# Shaping a minibinder for dolichol-phosphate mannosyltransferase

An arginine, long and positively charged, sits among the greasy side chains of a helix in dolichol-phosphate mannosyltransferase, the target here. The starting design, a 93-residue minibinder, lays its sheet across this helix and pairs its edge strand with a target strand. All structures and outcomes are computed, so changes in binding are predictions, not measurements.

Target sequence: MTVPLVVIPTYDERDNLGPIIARVRTAVPEASVLVVDDASPDGTGEVADGIASRDDAVHVLHRPGKQGLGAAYLEAFDWALAHGHDPIVQLDADGSHLPEELPRLLARLDRADADQAAPDLVVGSRWVDGGSVENWPVHRQVISRLGSAYAHLVLRLPARDATAGFRVFRADALRAIDLADVHTRGYGFQVDVLWHAHRAGLVVVEEPVRFVERERGASKMSLGIAVEAAARVTWWAIRAPWTRRPPHLARRAGDASDREVQRVGEQPRPGGGEPAE

Starting binder: MSKELIKKRQQEFKERAEKLGIKGAEIIIDGFFVLVRTPEINVLMLVDKNVVAVVAITEEGGIALSEMIENPSEEEFLKLVDKAVEVLKKYNQ

Computed backbone of the complex, before any changes:
């Protein structure tokens, strides 16, 4: 078994960084940590350097500035692959992702089911049975749930929590995803990566996680923001003919979903044209 | 109690959408969600214990409806369904 890498992007996380690294190292002592600091003005990068000087499992990648979460992760993935890490984990610095859940997410990579190979990507999911959010106002839950459901149901992405940022990748999965084609700025990065994983035929599974919100004035997030995100993803899918949903739907077709499908005014359908199921 | 209400509300929207007879439409109920997918517009409704929300996105990516109601009364819910049905009618004439 190769060394797992936990990637933690940071910007102004000075007070959170030490505690989160300690929790990761306690939960998964065999893992290495890569802190990816976007030139934090608050000294986060210096704190990271100090920790790395005392723990040879901790590494720091200093980036010249804040250019979006996706850019930080893409550079981190390249670093991880170049250094032979497997698997690679996405984890937020702010305590919203619980490192204590990592052993279970990592173990899921090794479990094949009767109808499904061992996964290439495990998504820590808020919106599957057993998943939850803590300290979220209702409107924020609605925004996230609508956005993820739109991606899942309309775009047929292979996760019910398509925007979740707590993920575990096999190294071969990252190599199979054409990372050069992942160009989505900011809020769409996680959806874009998931779509590329699906297009590559990768096995994606979800494990329930508890997500804890850092207390902030996030109540100004609106349904309009979620709708704008969904509209952008829909527009991208329409304009990109090469992004047609793959005909290889064996995982989807064999999925024991409680999904009910009704086609209104339907006559005999052409064979194999079922878009949902 | 609340599971029965969720299912009743989902069925109300589904039946109202079915009655429109839009060719090529697909209605999907999945967990707390009802999606009415048509060639011209997708209408996604979240029906949960404490909230109902709807978004309608055209095939060109435009937003035709965006609304959320916390703890809606039956009257408020039915008015939201009316709005969703009107959007479906408008874009599929």
């Amino acid at each position: 078994m190769t060394v797992p890498l936990v990637v933690i992007p940071t910007y102004d996380e000075r007070d959170n960084l030490g505690p989160i690294i300690a929790r990761v190292r306690t939960a998964v002592p065999e893992a290495s940590v890569l802190v990816v600091d976007d030139a934090s003005p608050d000294g986060t990068g210096e704190v990271a350097d100090g920790i790395a000087s005392r723990d040879d499992a901790v590494h720091v990648l200093h980036r010249p500035g804040k250019q979006g979460l996706g850019a930080a992760y893409l550079e981190a993935f390249d670093w991880a692959l170049a250094h032979g890490h497997d698997p690679i984990v996405q984890l937020d610095a702010d305590g919203s992702h619980l490192p204590e859940e990592l052993p279970r997410l990592l173990a899921r990579l090794d479990r094949a089911d009767a109808d499904q190979a061992a996964p290439d990507l495990v998504v820590g999911s808020r919106w599957v049975d057993g998943g939850s959010v803590e300290n979220w106002p209702v409107h924020r839950q609605v925004i996230s749930r609508l956005g993820s459901a739109y991606a899942h149901l309309v775009l047929r992405l292979p996760a019910r929590d398509a925007t979740a940022g707590f993920r575990v990748f096999r190294a071969d999965a990252l190599r199979a995803i054409d990372l050069a084609d992942v160009h989505t700025r900011g809020y769409g990065f996680q959806v874009d990566v998931l779509w590329h994983a699906h297009r590559a035929g990768l096995v994606v599974v979800e494990e329930p996680v508890r997500f804890v919100e850092r207390e902030r004035g996030a109540s100004k997030m609106s349904l309009g923001i979620a709708v704008e995100a969904a509209a952008r993803v829909t527009w991208w899918a329409i304009r990109a003919p090469w992004t047609r949903r793959p005909p290889h739907l064996a995982r989807r077709a064999g999925d024991a979903s409680d999904r009910e499908v009704q086609r209104v005014g339907e006559q005999p359908r052409p064979g194999g044209g079922e878009p949902a199921e | 109690m609340s599971k029965e209400l969720i299912k009743k509300r989902q069925q109300e929207f589904k039946e109202r959408a079915e009655k429109l007879g839009i060719k090529g439409a697909e209605i999907i109920i999945d967990g707390f969600f009802v999606l009415v997918r048509t060639p011209e517009i997708n209408v996604l409704m979240l029906v949960d214990k404490n909230v109902v929300a709807v978004v309608a996105i055209t095939e060109e990516g435009g937003i035709a409806l965006s609304e959320m109601i916390e703890n809606p009364s039956e009257e408020e819910f039915l008015k939201l369904v009316d709005k969703a049905v009107e959007v479906l009618k408008k874009y599929n004439q």

Each mutant is made from the running best and compared with it.

## A peripheral loop and the surroundings of target R145

Problem: What does shortening an acidic loop residue with E60D do?

Solution: The mutant ranks about level and is set aside. Binder E60 only grazes target I238, while D60 rests against target W235, apparently an exchange of one minor contact for another.

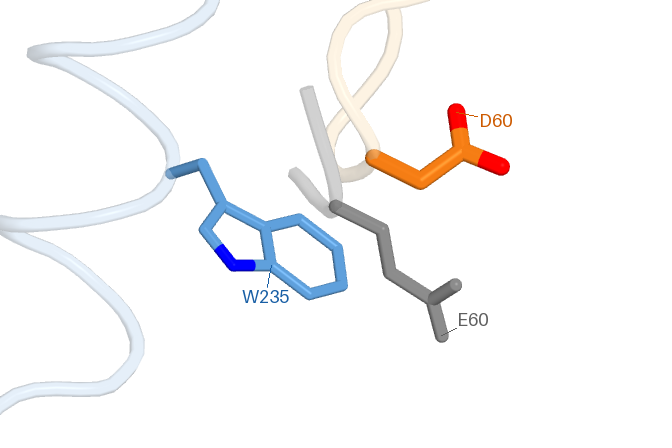
E60D beside target W235, with the old side chain gray, the new one orange and target residues blue. Each close-up shows one of several predicted models, with close polar atoms joined by dashes; a bond that most other predictions lack is treated as absent in the text.

Problem: How does the binder fare with D48A, in its third strand?

Solution: It ranks far lower, so D48 stays. The aspartate forms a salt bridge with target R145, whereas alanine makes no lasting target contact. The arginine probably needs a polar partner nearby, which a methyl group cannot supply.

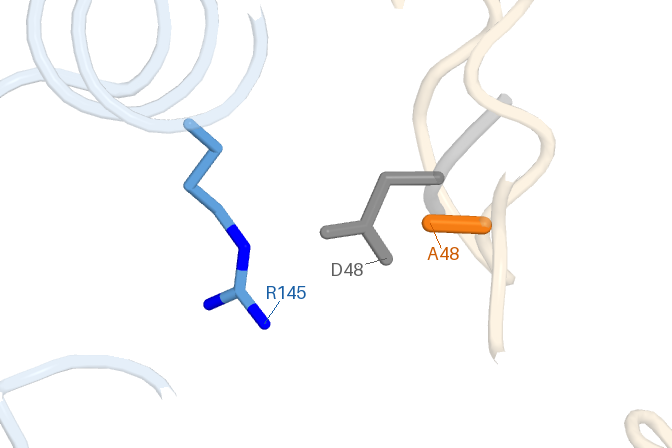
D48A and target R145.

Problem: What comes of adding a hydroxyl in the second strand with F33Y?

Solution: The prediction hardly moves, and F33 is retained. Phenylalanine lies against target R145, L146 and A149. Tyrosine keeps R145 and A149 but loses L146, while binder E18 gains contact with target Q262. A ring of similar size seems acceptable here.

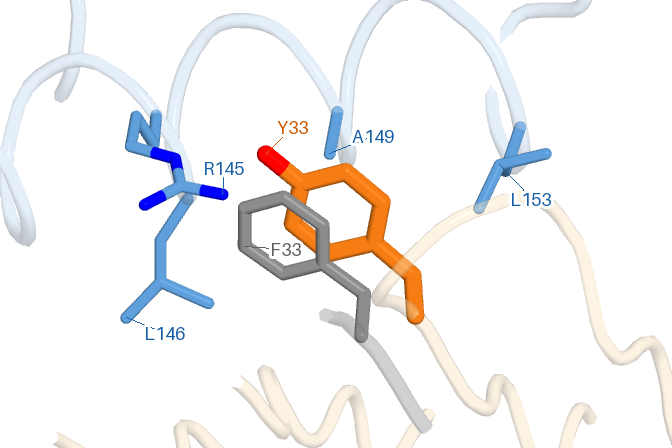
F33Y with target R145, L146, A149 and L153.

Problem: Does the branching of a loop side chain matter, as in I63L?

Solution: The calculation has no clear preference, and the running best stands. Binder I63 touches target V227, but leucine finds no stable partner. Binder V55 meanwhile meets target L146, perhaps offsetting the loss.

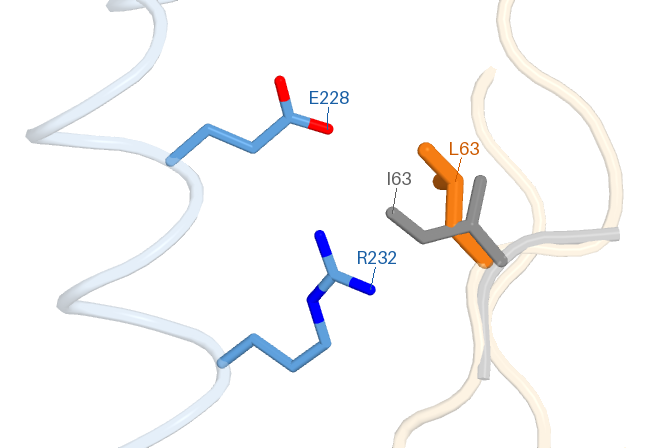
I63L near target E228 and R232, with the old binder overlaid on the new pose.

Problem: What happens when I22S is combined with D48E?

Solution: The pair comes out about even and is dropped. Binder position 22 only skims target V264 with either side chain. E48 preserves the salt bridge to target R145, suggesting that a longer acid can do the same job, and binder N42 adds contact with target V154.

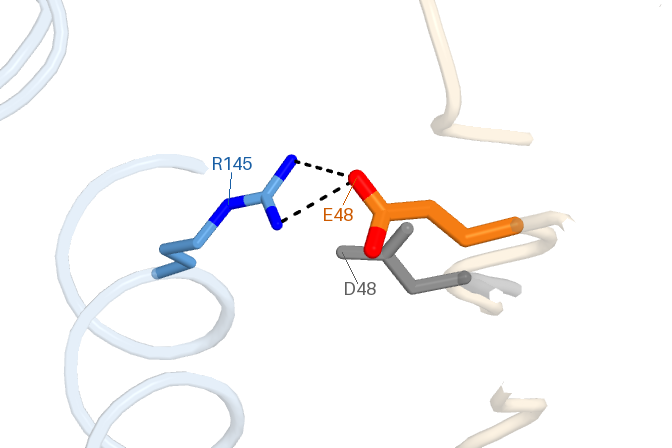
D48E and target R145.

Problem: And when G31R accompanies D48Y?

Solution: Predicted binding is essentially unchanged, and neither replacement is kept. Binder G31 scarcely reaches target D258; R31 hydrogen-bonds to the backbone of target W127 but brings positive charge near target R145 and R160. Y48 gives up the salt bridge, instead lying along R145 and hydrogen-bonding to it and to target Q141. Binder I57 and E70 lose contact with target T234 and V138, respectively. A neutral polar partner may therefore serve R145, though the replacements could mask each other.

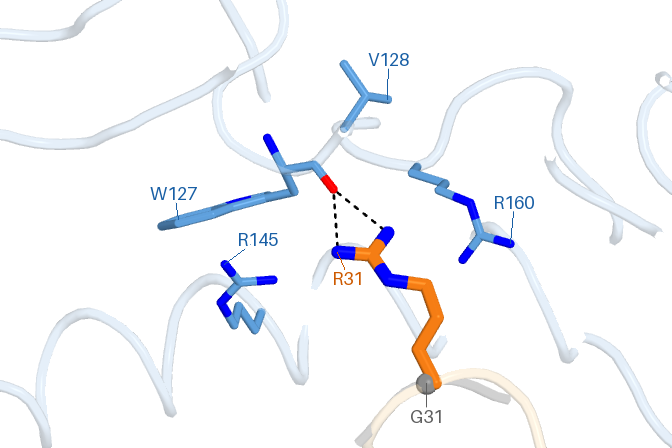
G31R with target W127, V128, R145 and R160.

## The hydrophobic face and the margins

Problem: What is the effect of S66F in the binder's fifth strand?

Solution: It is predicted to boost binding, and this mutant becomes the running best. Serine only brushes target L223 and V227, while phenylalanine reaches target L146. The ring plausibly covers greasy surface that a small polar side chain leaves open. Elsewhere, binder E18 gains contact with target Q262, and binder V51 parts from target V138.

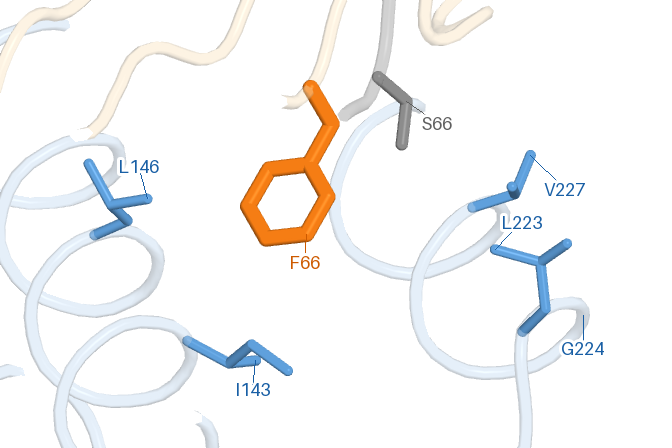
S66F among target I143, L146, L223, G224 and V227.

Problem: How does E26D, in the edge strand, do together with E59L?

Solution: The mutant ranks much the same and is not adopted. Binder E26 forms salt bridges with target R156 and R263 and lies against V261 and R263; the shorter aspartate only grazes R156. Binder K14 and E18 also lose hydrogen bonds to target Q262. L59 settles against target I238, which E59 hardly reached, but whether this compensates is unclear.

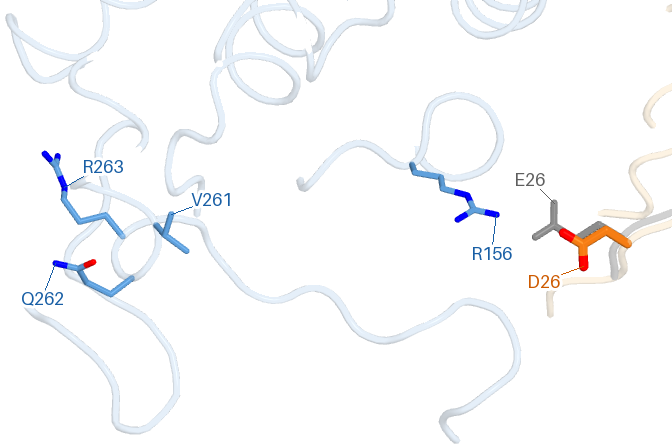
E26D with target R156, V261, Q262 and R263.

Problem: What does K3Y change in the binder's first helix?

Solution: It comes out neither ahead nor behind, and K3 stays. Neither side chain holds a target contact, which probably explains the indifference. Binder I29 loses side-chain contact with target E260, and binder R37 nears the like charge of target R244, without evident cost.

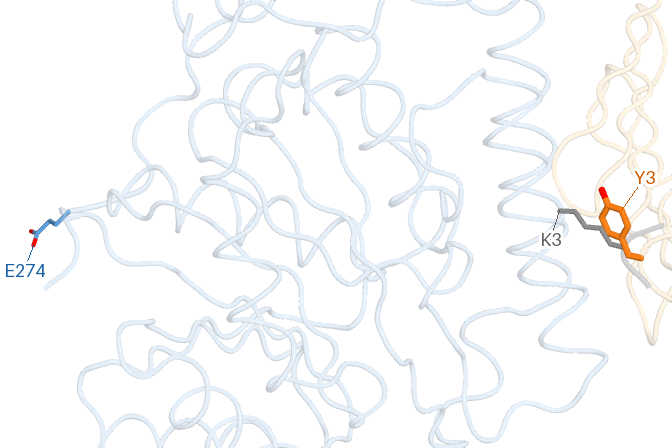
K3Y and target E274.

## The middle of the sheet and its flanking loops

Problem: What follows from enlarging the second strand's aromatic ring with F33W?

Solution: The calculation strongly disfavors it, so F33 remains. Tryptophan keeps target R145, L146 and A149 and adds L153. However, binder E18, I29 and D30 lose packing with target Q262, E260 and R259, respectively. Since tyrosine is tolerated, the bulkier double ring may be disturbing the neighboring strand pairing.

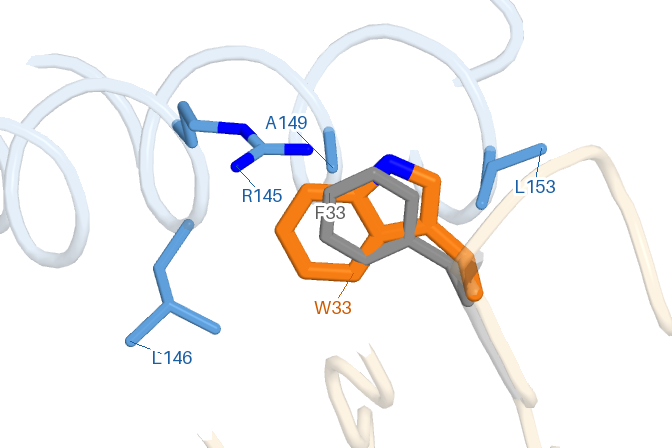
F33W with target R145, L146, A149 and L153.

Problem: Where does L46Y with E59M leave the design?

Solution: It ranks roughly level, and the running best is unchanged. Y46 keeps leucine's contacts with target V142 and R145 and adds L146. M59 lies against target T234 and I238, which glutamate only skimmed, and binder F66 reaches target I143. Binder D48 loses its salt bridge to R145, so the extra packing may merely balance that loss.

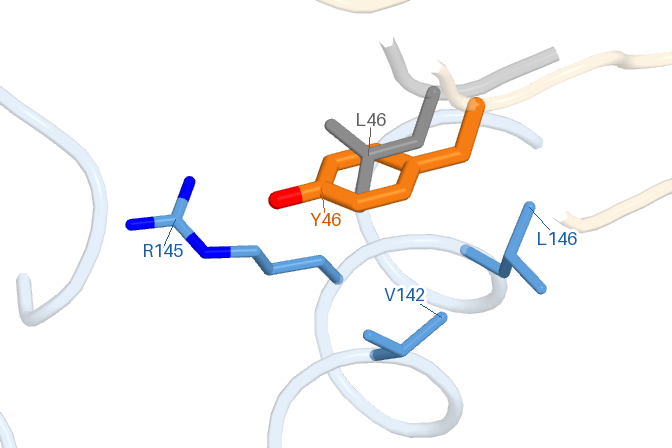
L46Y with target V142, R145 and L146.

Problem: What about K8R paired with E59A?

Solution: The prediction is nearly unaltered, and both are left behind. Binder position 8 has no lasting target contact either way, and A59, like glutamate, only brushes target T234 and I238. Neither position appears to contribute much.

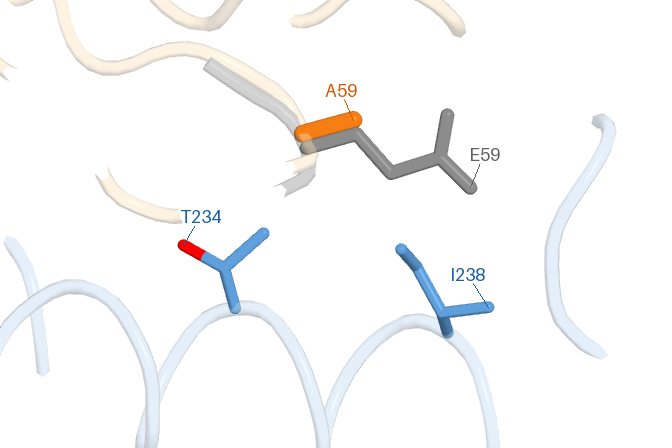
E59A near target T234 and I238.

Problem: How does an acid fare in the loop before the second strand, with F32E?

Solution: The mutant ties, more or less, and is not carried forward. Binder F32 hardly meets target R145, whereas glutamate forms a salt bridge with it; binder F66 also gains target I143. The contacts do not explain the lack of benefit, though stripping water from a charged group has a cost.

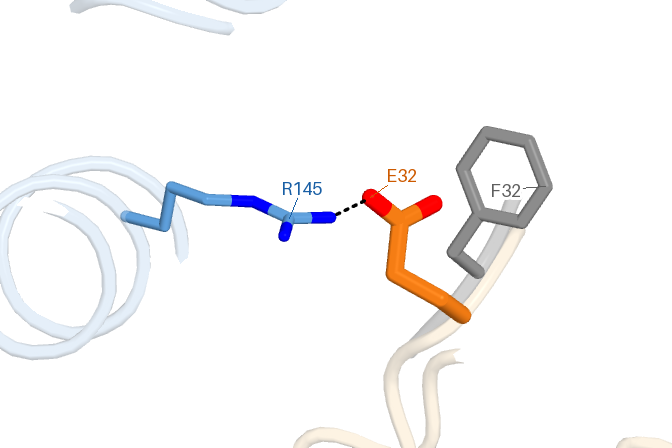
F32E and target R145.

Problem: What results from combining F32N with I63L?

Solution: This mutant comes out ahead in the prediction and becomes the running best. N32 hydrogen-bonds to target R145, possibly satisfying it without burying another charge. L63 rests against target V227, which isoleucine only grazes in the S66F design. Binder R37 also approaches the like-charged target R244. I63L alone was neutral before S66F, and F32N is never tried alone, so neither can take sole credit.

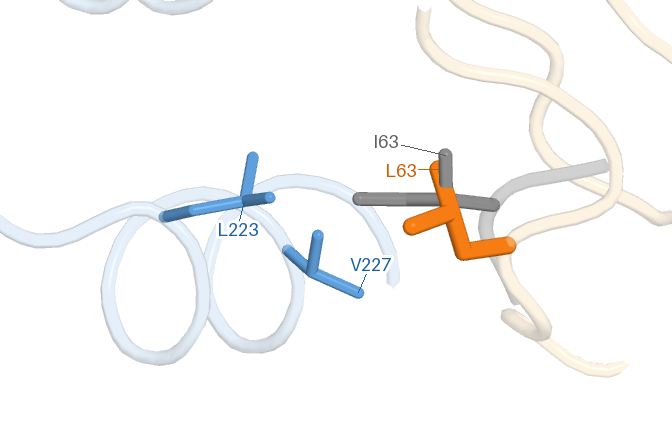
I63L with target L223 and V227.

## What the target wants

The overall best carries F32N, I63L and S66F. It ranks far higher than the start, and its interface is predicted with confidence.

Final binder: MSKELIKKRQQEFKERAEKLGIKGAEIIIDGNFVLVRTPEINVLMLVDKNVVAVVAITEEGGLALFEMIENPSEEEFLKLVDKAVEVLKKYNQ

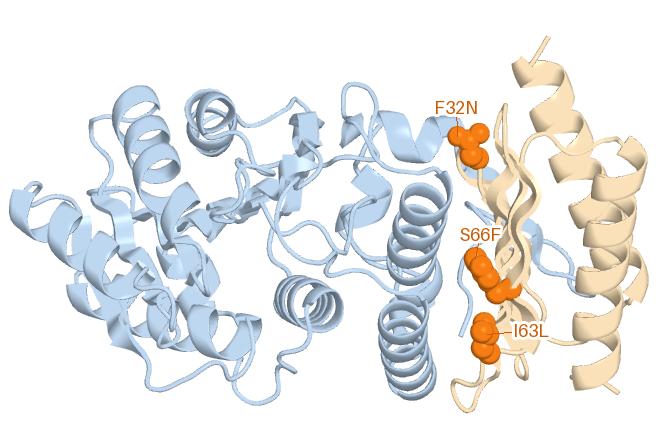
The final complex, with the target pale blue, the binder pale orange and side chains that differ from the start as orange spheres.

The predictions favor polar partners for target R145: an acid at binder position 48, with tyrosine tolerated alongside G31R, and asparagine at 32, at least together with L63.

They also favor hydrophobic cover for the target helices. Binder F66 meets target L146 and L223, L63 meets V227, and a single aromatic ring at 33 covers L146 and A149. Binder L35, L44, L46, I57 and M68 extend this surface, though most are never varied.

Binder A25, I27 and I29 hold the modelled backbone pairing with target V264, Q262 and E260, flanked by salt bridges from binder E26 and D30 to target arginines.

The calculation warns against alanine at binder position 48 and tryptophan at 33. Replacements tried at 3, 8, 22, 59 and 60 bring no predicted gain, and added contacts alone do not guarantee one.